The starting design was an 85-residue helical minibinder, modelled against an HTH marR-type domain-containing protein. All structures and effects on binding described here were computed, and none was measured.

Target sequence: MTSKRITEVDQSLYAVHNRLFFRLFQAGIILDRQSSKEMGVSTAHWSVLGALSREVVKQGMSFSDLTHYLGFSRQNLDGILKRLEREEYVMRNSDQQDRRIKIVQLTEKGWTYWISLQEKTYEFYRQALAGLSLDDKVAFLHLINKINQNMHTVTLQQLQQNESN

Starting binder sequence: MSPQLKALKNELNETFDVMESEGAKLKSIRILLMIILDDYMLGDPERIKEAIKLTKIIKKEATNPDKIKVLSEVLEQLKEKLKNV

Co-folded model of the target and the binder:
């Protein structure tokens, strides 16, 4: 076996991996464009409102939990929350047990707005998920969660150290 | 039990019932229950311990053999998560 054959196998695997990551990026772009066009809400706003709308967190989520749940940087989430606060959709309060912790919660206006989006959201989901079985949807959710978890821990520090040696 | 944990319990039970009634495979139900629990736990060891206790309560209350099997598998996965924290 020559190194040329090993290189050709590596290139074929890279093509598969490239398609996977390009489709992930493309899905995010299309989702944001279509939600803005069809529902009048950006994915940034939609994601925060949706996270806070869950019954499990009806009393609110800490800022730290919200960054973890959504995958935003703290700076990016802070900017989004400032816009949502200006629109009176969300509010920030200190936690009763630890005042250093900020709790983010939907306002009554935020809840009303979120509910007004639900008919459009259900139809959006119905069209976007057409042709997928329930088992397909769960499998895709599992796989994307796994890839997201892996991406959070990617480091190239060892590769940079090896190149310096 | 906190209102948050009561809401989580209700979500887990309702999700099982809906997925089963829609004919989902038990593997898919287990996967989705773990995702719901992960959304609560967010990697926090204390919340993982809470999730284990809650899952045991749900399992003890369950009479459906398929539900008991799925919850046993969920418990194994939660215990593994706690070990790796």
């Amino acid at each position: 076996m020559t190194s040329k054959r090993i290189t050709e196998v590596d290139q074929s695997l890279y093509a598969v991996h490239n398609r996977l990551f390009f489709r992930l990026f493309q899905a995010g772009i299309i989702l944001d464009r279509q939600s803005s066009k069809e529902m009048g809400v950006s994915t940034a706003h939609w994601s925060v409102l949706g996270a806070l709308s869950r019954e499990v967190v009806k009393q609110g989520m800490s800022f730290s939990d919200l960054t973890h749940y959504l995958g935003f940087s703290r700076q990016n989430l802070d900017g989004i929350l400032k816009r949502l606060e200006r629109e009176e959709y969300v509010m920030r309060n200190s936690d009763q047990q630890d005042r250093r912790i900020k709790i983010v919660q939907l306002t009554e206006k935020g809840w009303t707005y979120w509910i007004s989006l639900q008919e459009k959201t259900y139809e959006f989901y119905r069209q976007a998920l057409a042709g997928l079985s329930l088992d397909d949807k769960v499998a895709f959710l599992h796989l994307i969660n796994k890839i997201n978890q892996n991406m959070h821990t990617v480091t190239l520090q060892q590769l940079q150290q090896n190149e310096s040696n | 039990m906190s209102p948050q944990l009561k809401a989580l319990k209700n979500e887990l039970n309702e999700t099982f019932d809906v997925m089963e009634s829609e004919g989902a495979k038990l593997k898919s139900i287990r996967i989705l229950l773990m995702i719901i629990l992960d959304d609560y736990m967010l990697g926090d060891p204390e919340r993982i311990k809470e999730a284990i206790k809650l899952t045991k309560i749900i399992k003890k209350e369950a009479t459906n053999p398929d539900k008991i099997k799925v919850l046993s598998e969920v418990l194994e996965q939660l215990k593994e998560k706690l070990k790796n924290v």

The binder lay across several patches of the target. On its first helix, A7 packed against target loop residues E55 and V56, and L8 also rested on V56. Binder residues M19, E22 and A24 gathered around target L134, while the backbone of binder K25 hydrogen-bonded to target D135. The binder's second helix continued along this target helix, with S28 hydrogen-bonding to D135 and touching V138, I31 meeting V138 and H142, and I35 meeting L141.

Further along the binder, D39 leaned on target Y69, loop residue L42 sat against target D65, H68 and Y69, and R47 formed a salt bridge with target D65. Each candidate was compared with the working design, meaning the best found up to that point. All mutations refer to the binder.

The first candidate, P3D/E11Q/L42K, was predicted to be strongly deleterious. In the first helix, position 3 gave up a marginal contact with target Q59, and position 11 still only grazed target V56. The larger change was in the loop, where lysine kept none of leucine's steady contacts with target D65, H68 and Y69. The R47 salt bridge and the packing of binder L8 on V56 also disappeared, and a new hydrogen bond from binder Q4 to the V56 backbone evidently did not compensate. A flexible, charged side chain probably suited the aromatic rings of H68 and Y69 poorly, although L42K could not be separated here from its companions.

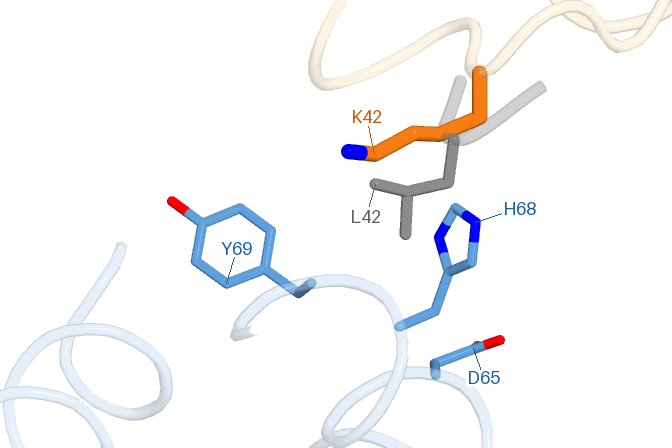
The L42K mutation beside target D65, H68 and Y69, with the old side chain in gray, the new one in orange and target residues in blue. In every panel, a dashed line is a polar contact in that particular model; the text goes by what most predictions agree on, which may be fewer bonds.

Q4P/K9Y/A51T was predicted to improve binding and became the working design. Glutamine at position 4 had only brushed target V56, whereas proline packed against it, while binder L8 lost its own packing there. Proline's nonpolar ring is a reasonable partner for valine and is readily accommodated near the start of a helix. Positions 9 and 51, in the first and third helices, made no steady target contact before or after. They might have acted through the binder's fold, so the gain belonged to the set as a whole.

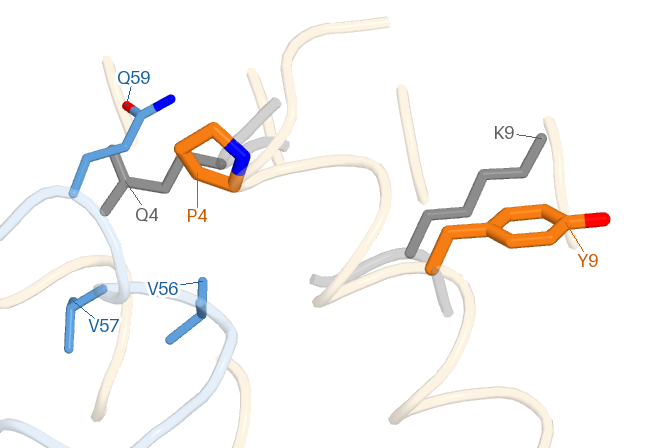
The Q4P and K9Y mutations, shown with target V56, V57 and Q59.

K79E was predicted to be neutral and was not retained. Neither lysine nor glutamate at this fourth-helix position engaged the target, which probably explained why reversing the charge mattered so little.

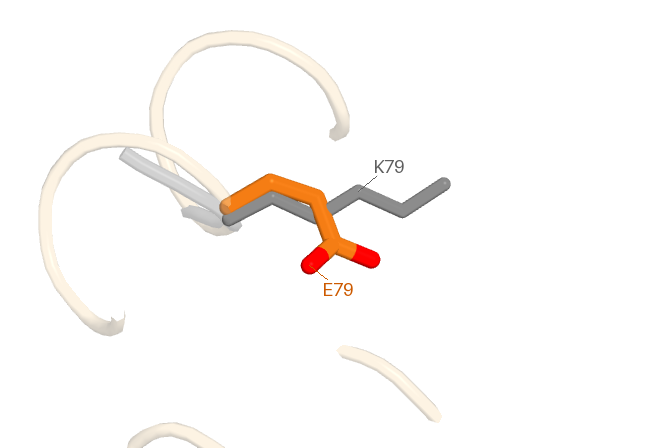
The K79E mutation, with no target residue near enough to be drawn.

For D39E, the predicted effect was harmless, and the working design kept its aspartate. Both residues packed on target Y69 from the second helix. Glutamate preserved the negative charge and added one methylene group, which the site appeared to accept without offering a new interaction.

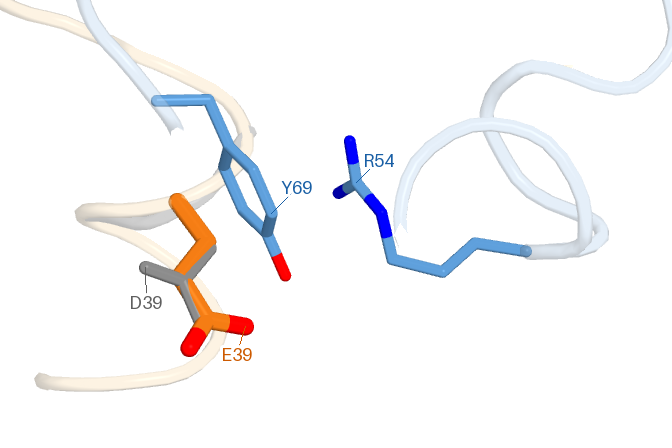
The D39E mutation near target R54 and Y69.

S28Y/I35Q/D39W was predicted to impair binding severely and was discarded. No reliable binding arrangement emerged, so only the former contacts could guide interpretation. All three mutations lay on the binding face of the second helix. Tyrosine replaced the small serine that fitted against target D135 and V138, glutamine put a polar amide against target L141, and tryptophan brought a large ring system to target Y69. Crowding or the loss of hydrophobic packing could each have contributed.

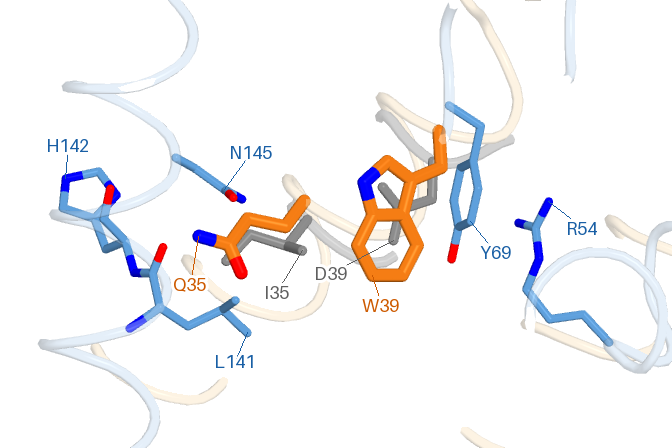
The D39W and I35Q mutations, laid onto the earlier design's pose, with target R54, Y69, L141, H142 and N145.

The single mutation L32Y was predicted to be beneficial and was carried into the working design. Leucine at this second-helix position had packed on target V138, and tyrosine kept that contact while also reaching L141. The longer aromatic side chain plausibly covered more of the hydrophobic face of the target helix. Binder P4 no longer packed on V56, but the net prediction was favorable even so.

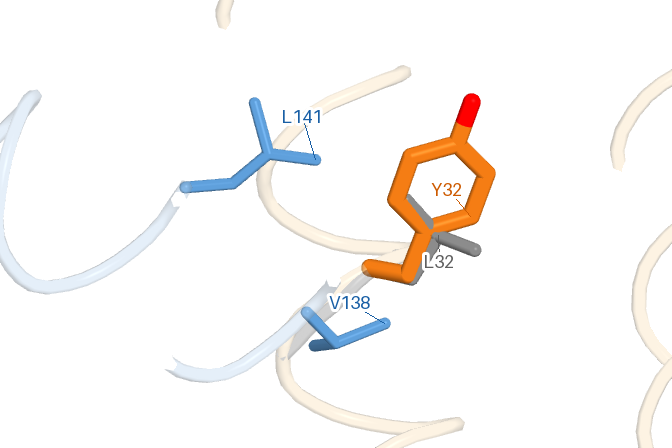
The L32Y mutation beside target V138 and L141.

K69A was predicted to leave binding essentially unchanged and was set aside. This lysine in the binder's fourth helix had no steady target contact, and neither did alanine, so shortening it removed nothing evident from the interface.

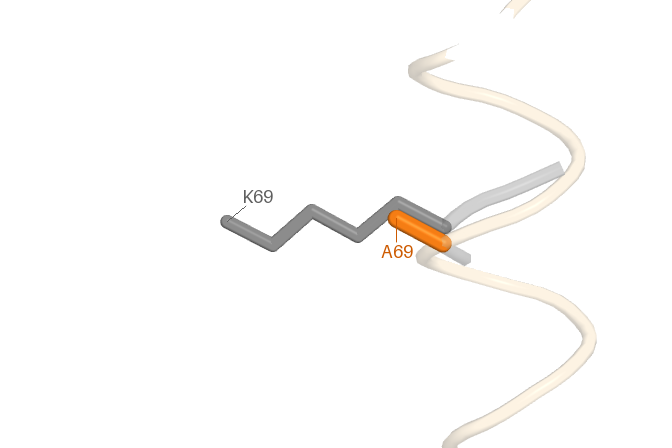
The K69A mutation, with no target residue within drawing range.

Combining that mutation with two others, as E14D/K69A/Q77E, was predicted to be neutral as well. Position 14 in the first helix and positions 69 and 77 in the fourth stayed out of steady contact with the target. Making the binder more negative at these sites brought no apparent advantage, and the working design stood.

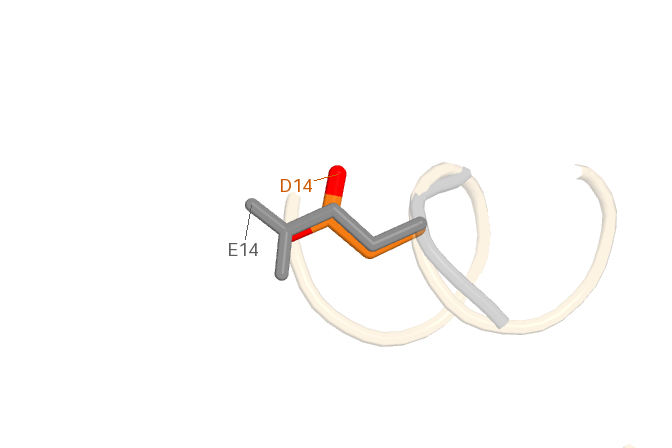
The E14D mutation, with no target residue close enough to appear.

L8V/S28L/Y40M was predicted to be very harmful and was dropped. The complex could not be modelled with confidence. In the working design, binder L8 had grazed target V56 and binder Y40 had packed on it, so the candidate shortened one neighbor of that valine and removed the aromatic ring of another. Leucine at position 28 was also larger than serine and lacked a side-chain group able to hydrogen-bond to target D135. Either patch, or both, might have been responsible.

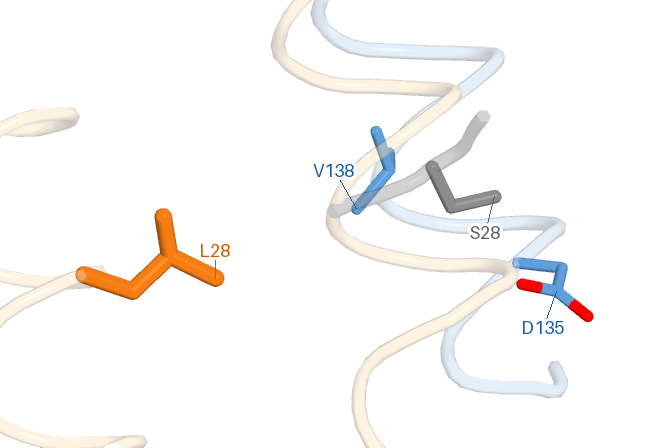
The S28L mutation, laid onto the earlier design's pose, beside target D135 and V138.

A large deleterious effect was predicted for P4Y/A7E/S28K, which was not adopted. Its placement on the target was likewise uncertain. Binder P4 had lain at the edge of target V56, and A7 had packed on E55 and V56, so tyrosine and glutamate added bulk next to the target loop. Lysine at position 28 could in principle have paired with target D135, but may have been too long for the space serine occupied. These possibilities could not be told apart.

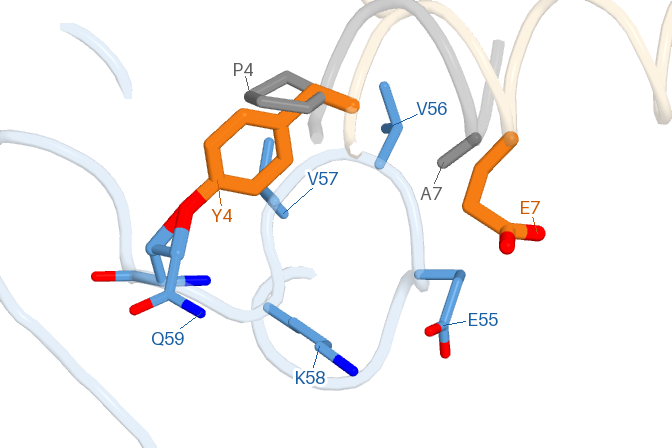
The P4Y and A7E mutations beside target E55, V56, V57, K58 and Q59.

N10K was predicted to be harmless, without improving on the working design. Although it lay in the first helix, which did meet the target, position 10 made no steady contact as asparagine or lysine. The added positive charge apparently found no partner.

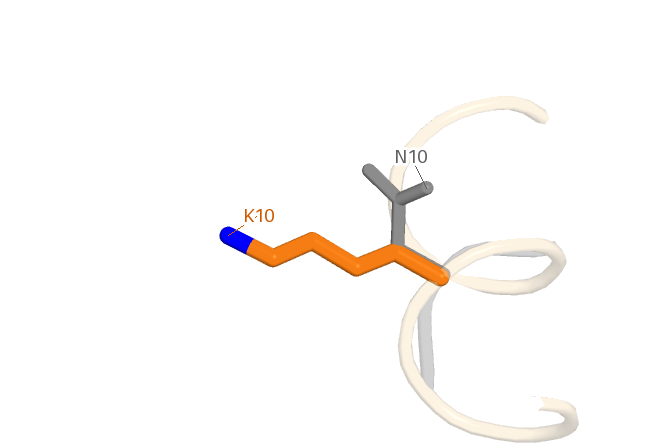
The N10K mutation, with no target residue sufficiently close to be shown.

E22D/S28N/R47A was predicted to impair binding greatly and was rejected. Aspartate at position 22 still packed on target L134. Asparagine at position 28 preserved the hydrogen bond to target D135 and packed on both D135 and V138. Alanine at position 47, however, could not maintain the salt bridge from the third helix to target D65. Binder A24 also lost its packing on L134, and binder Y40 its packing on V56. The missing salt bridge was one plausible cause, but these more distant losses suggested a wider shift, to which either of the other mutations might have contributed.

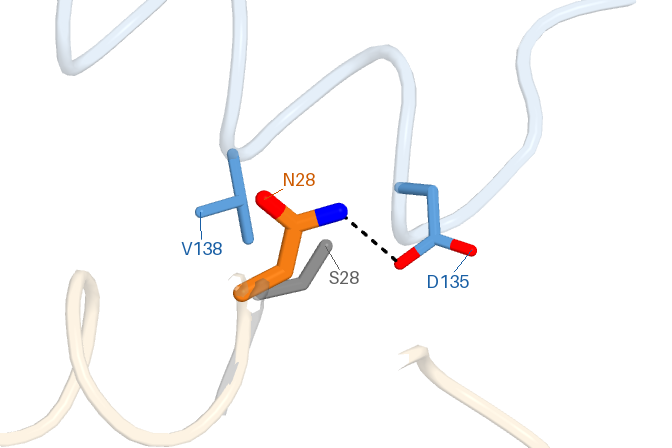
The S28N mutation next to target D135 and V138.

L42I was predicted to be harmful, so leucine remained. In the working design, this loop residue packed on target D65, H68 and Y69 and made a backbone hydrogen bond to H68. Isoleucine retained the packing on H68 and Y69 but lost the D65 contact and the hydrogen bond, and the R47 salt bridge went with them. Because the two side chains are alike in size and hydrophobicity, the result pointed to shape. Branching closer to the backbone may have changed how the loop settled.

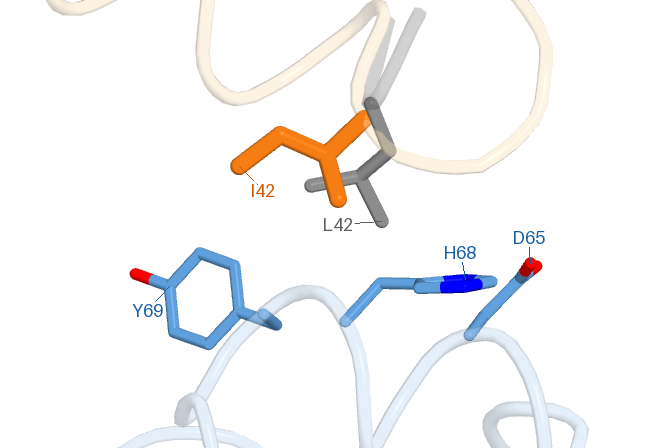
The L42I mutation against target D65, H68 and Y69.

At the same position, L42Q was predicted to impair binding and was not kept. Glutamine made only glancing contact with target H68 and Y69, and both the D65 packing and the backbone hydrogen bond were absent. Its polar amide presumably fitted the two rings less well than leucine's compact, nonpolar tip.

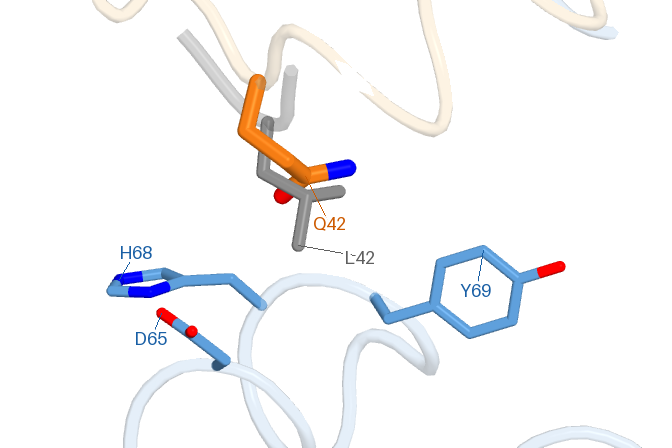
The L42Q mutation with target D65, H68 and Y69.

L42Y was predicted to be deleterious and left the working design in place. Tyrosine packed on target D65, H68 and Y69, as leucine had, yet the backbone hydrogen bond to H68 was again missing. Reaching the same residues was therefore insufficient. Taken together, the single substitutions suggested that leucine filled this site while also holding the loop backbone in position to bond.

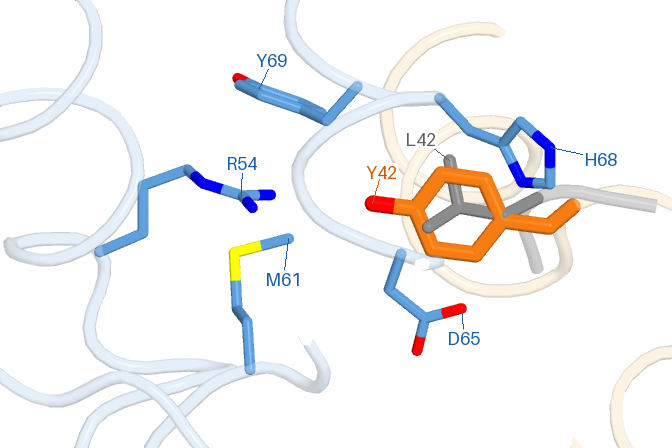
The L42Y mutation among target R54, M61, D65, H68 and Y69.

A7R/E22R/L42W was predicted to be strongly harmful and was not carried forward. It yielded no dependable model of the complex. Arginine replaced the alanine against target E55 and V56, another arginine reversed the charge beside target L134, and tryptophan greatly enlarged the residue facing target D65, H68 and Y69. Both charges had now appeared at position 7 in poorly performing candidates, hinting at limited room, although neither mutation was examined alone.

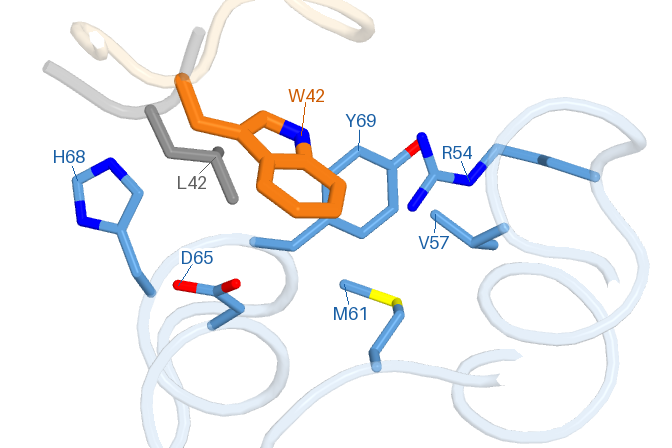
The L42W mutation among target R54, V57, M61, D65, H68 and Y69.

The best design overall carried Q4P/K9Y/L32Y/A51T. It was predicted to bind better than the starting design, and its interface was modelled with confidence.

Final binder sequence: MSPPLKALYNELNETFDVMESEGAKLKSIRIYLMIILDDYMLGDPERIKETIKLTKIIKKEATNPDKIKVLSEVLEQLKEKLKNV

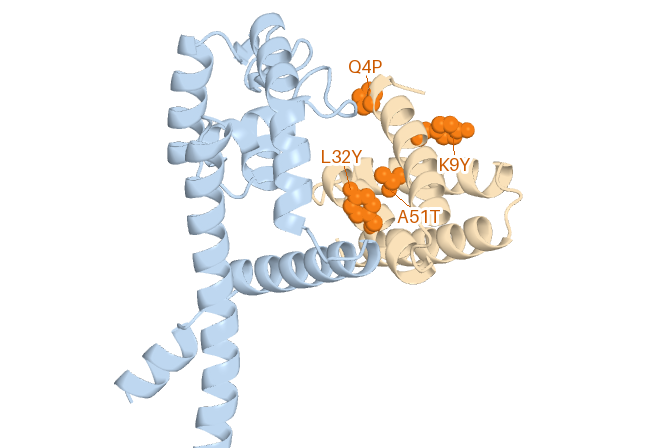
The whole final complex, with the target in pale blue, the binder in pale orange and the side chains that differ from the start as orange spheres.

Overall, the predictions favored a binder that covered the hydrophobic face formed by target L134, V138 and L141. Binder M19, E22 and A24 surrounded L134, while I31, Y32 and I35 supplied hydrophobic and aromatic packing along the helix. Tyrosine at position 32 was the only mutation predicted to be helpful on its own. Target D135 was met by the binder's K25 backbone and the small, hydrogen-bonding S28, and target V56 by the small A7 and aromatic Y40. Every candidate that enlarged position 7 or 28 fared much worse, though always with other mutations present.

At target D65, H68 and Y69, the predictions favored leucine at binder position 42 with its backbone hydrogen bond, supported by a positively charged R47 and accompanied by either acidic residue at position 39. They argued most directly against changing the branching, polarity or bulk of that leucine, and more tentatively against removing the salt bridge or crowding the small interface residues. The charge changes tried away from the interface offered no predicted benefit.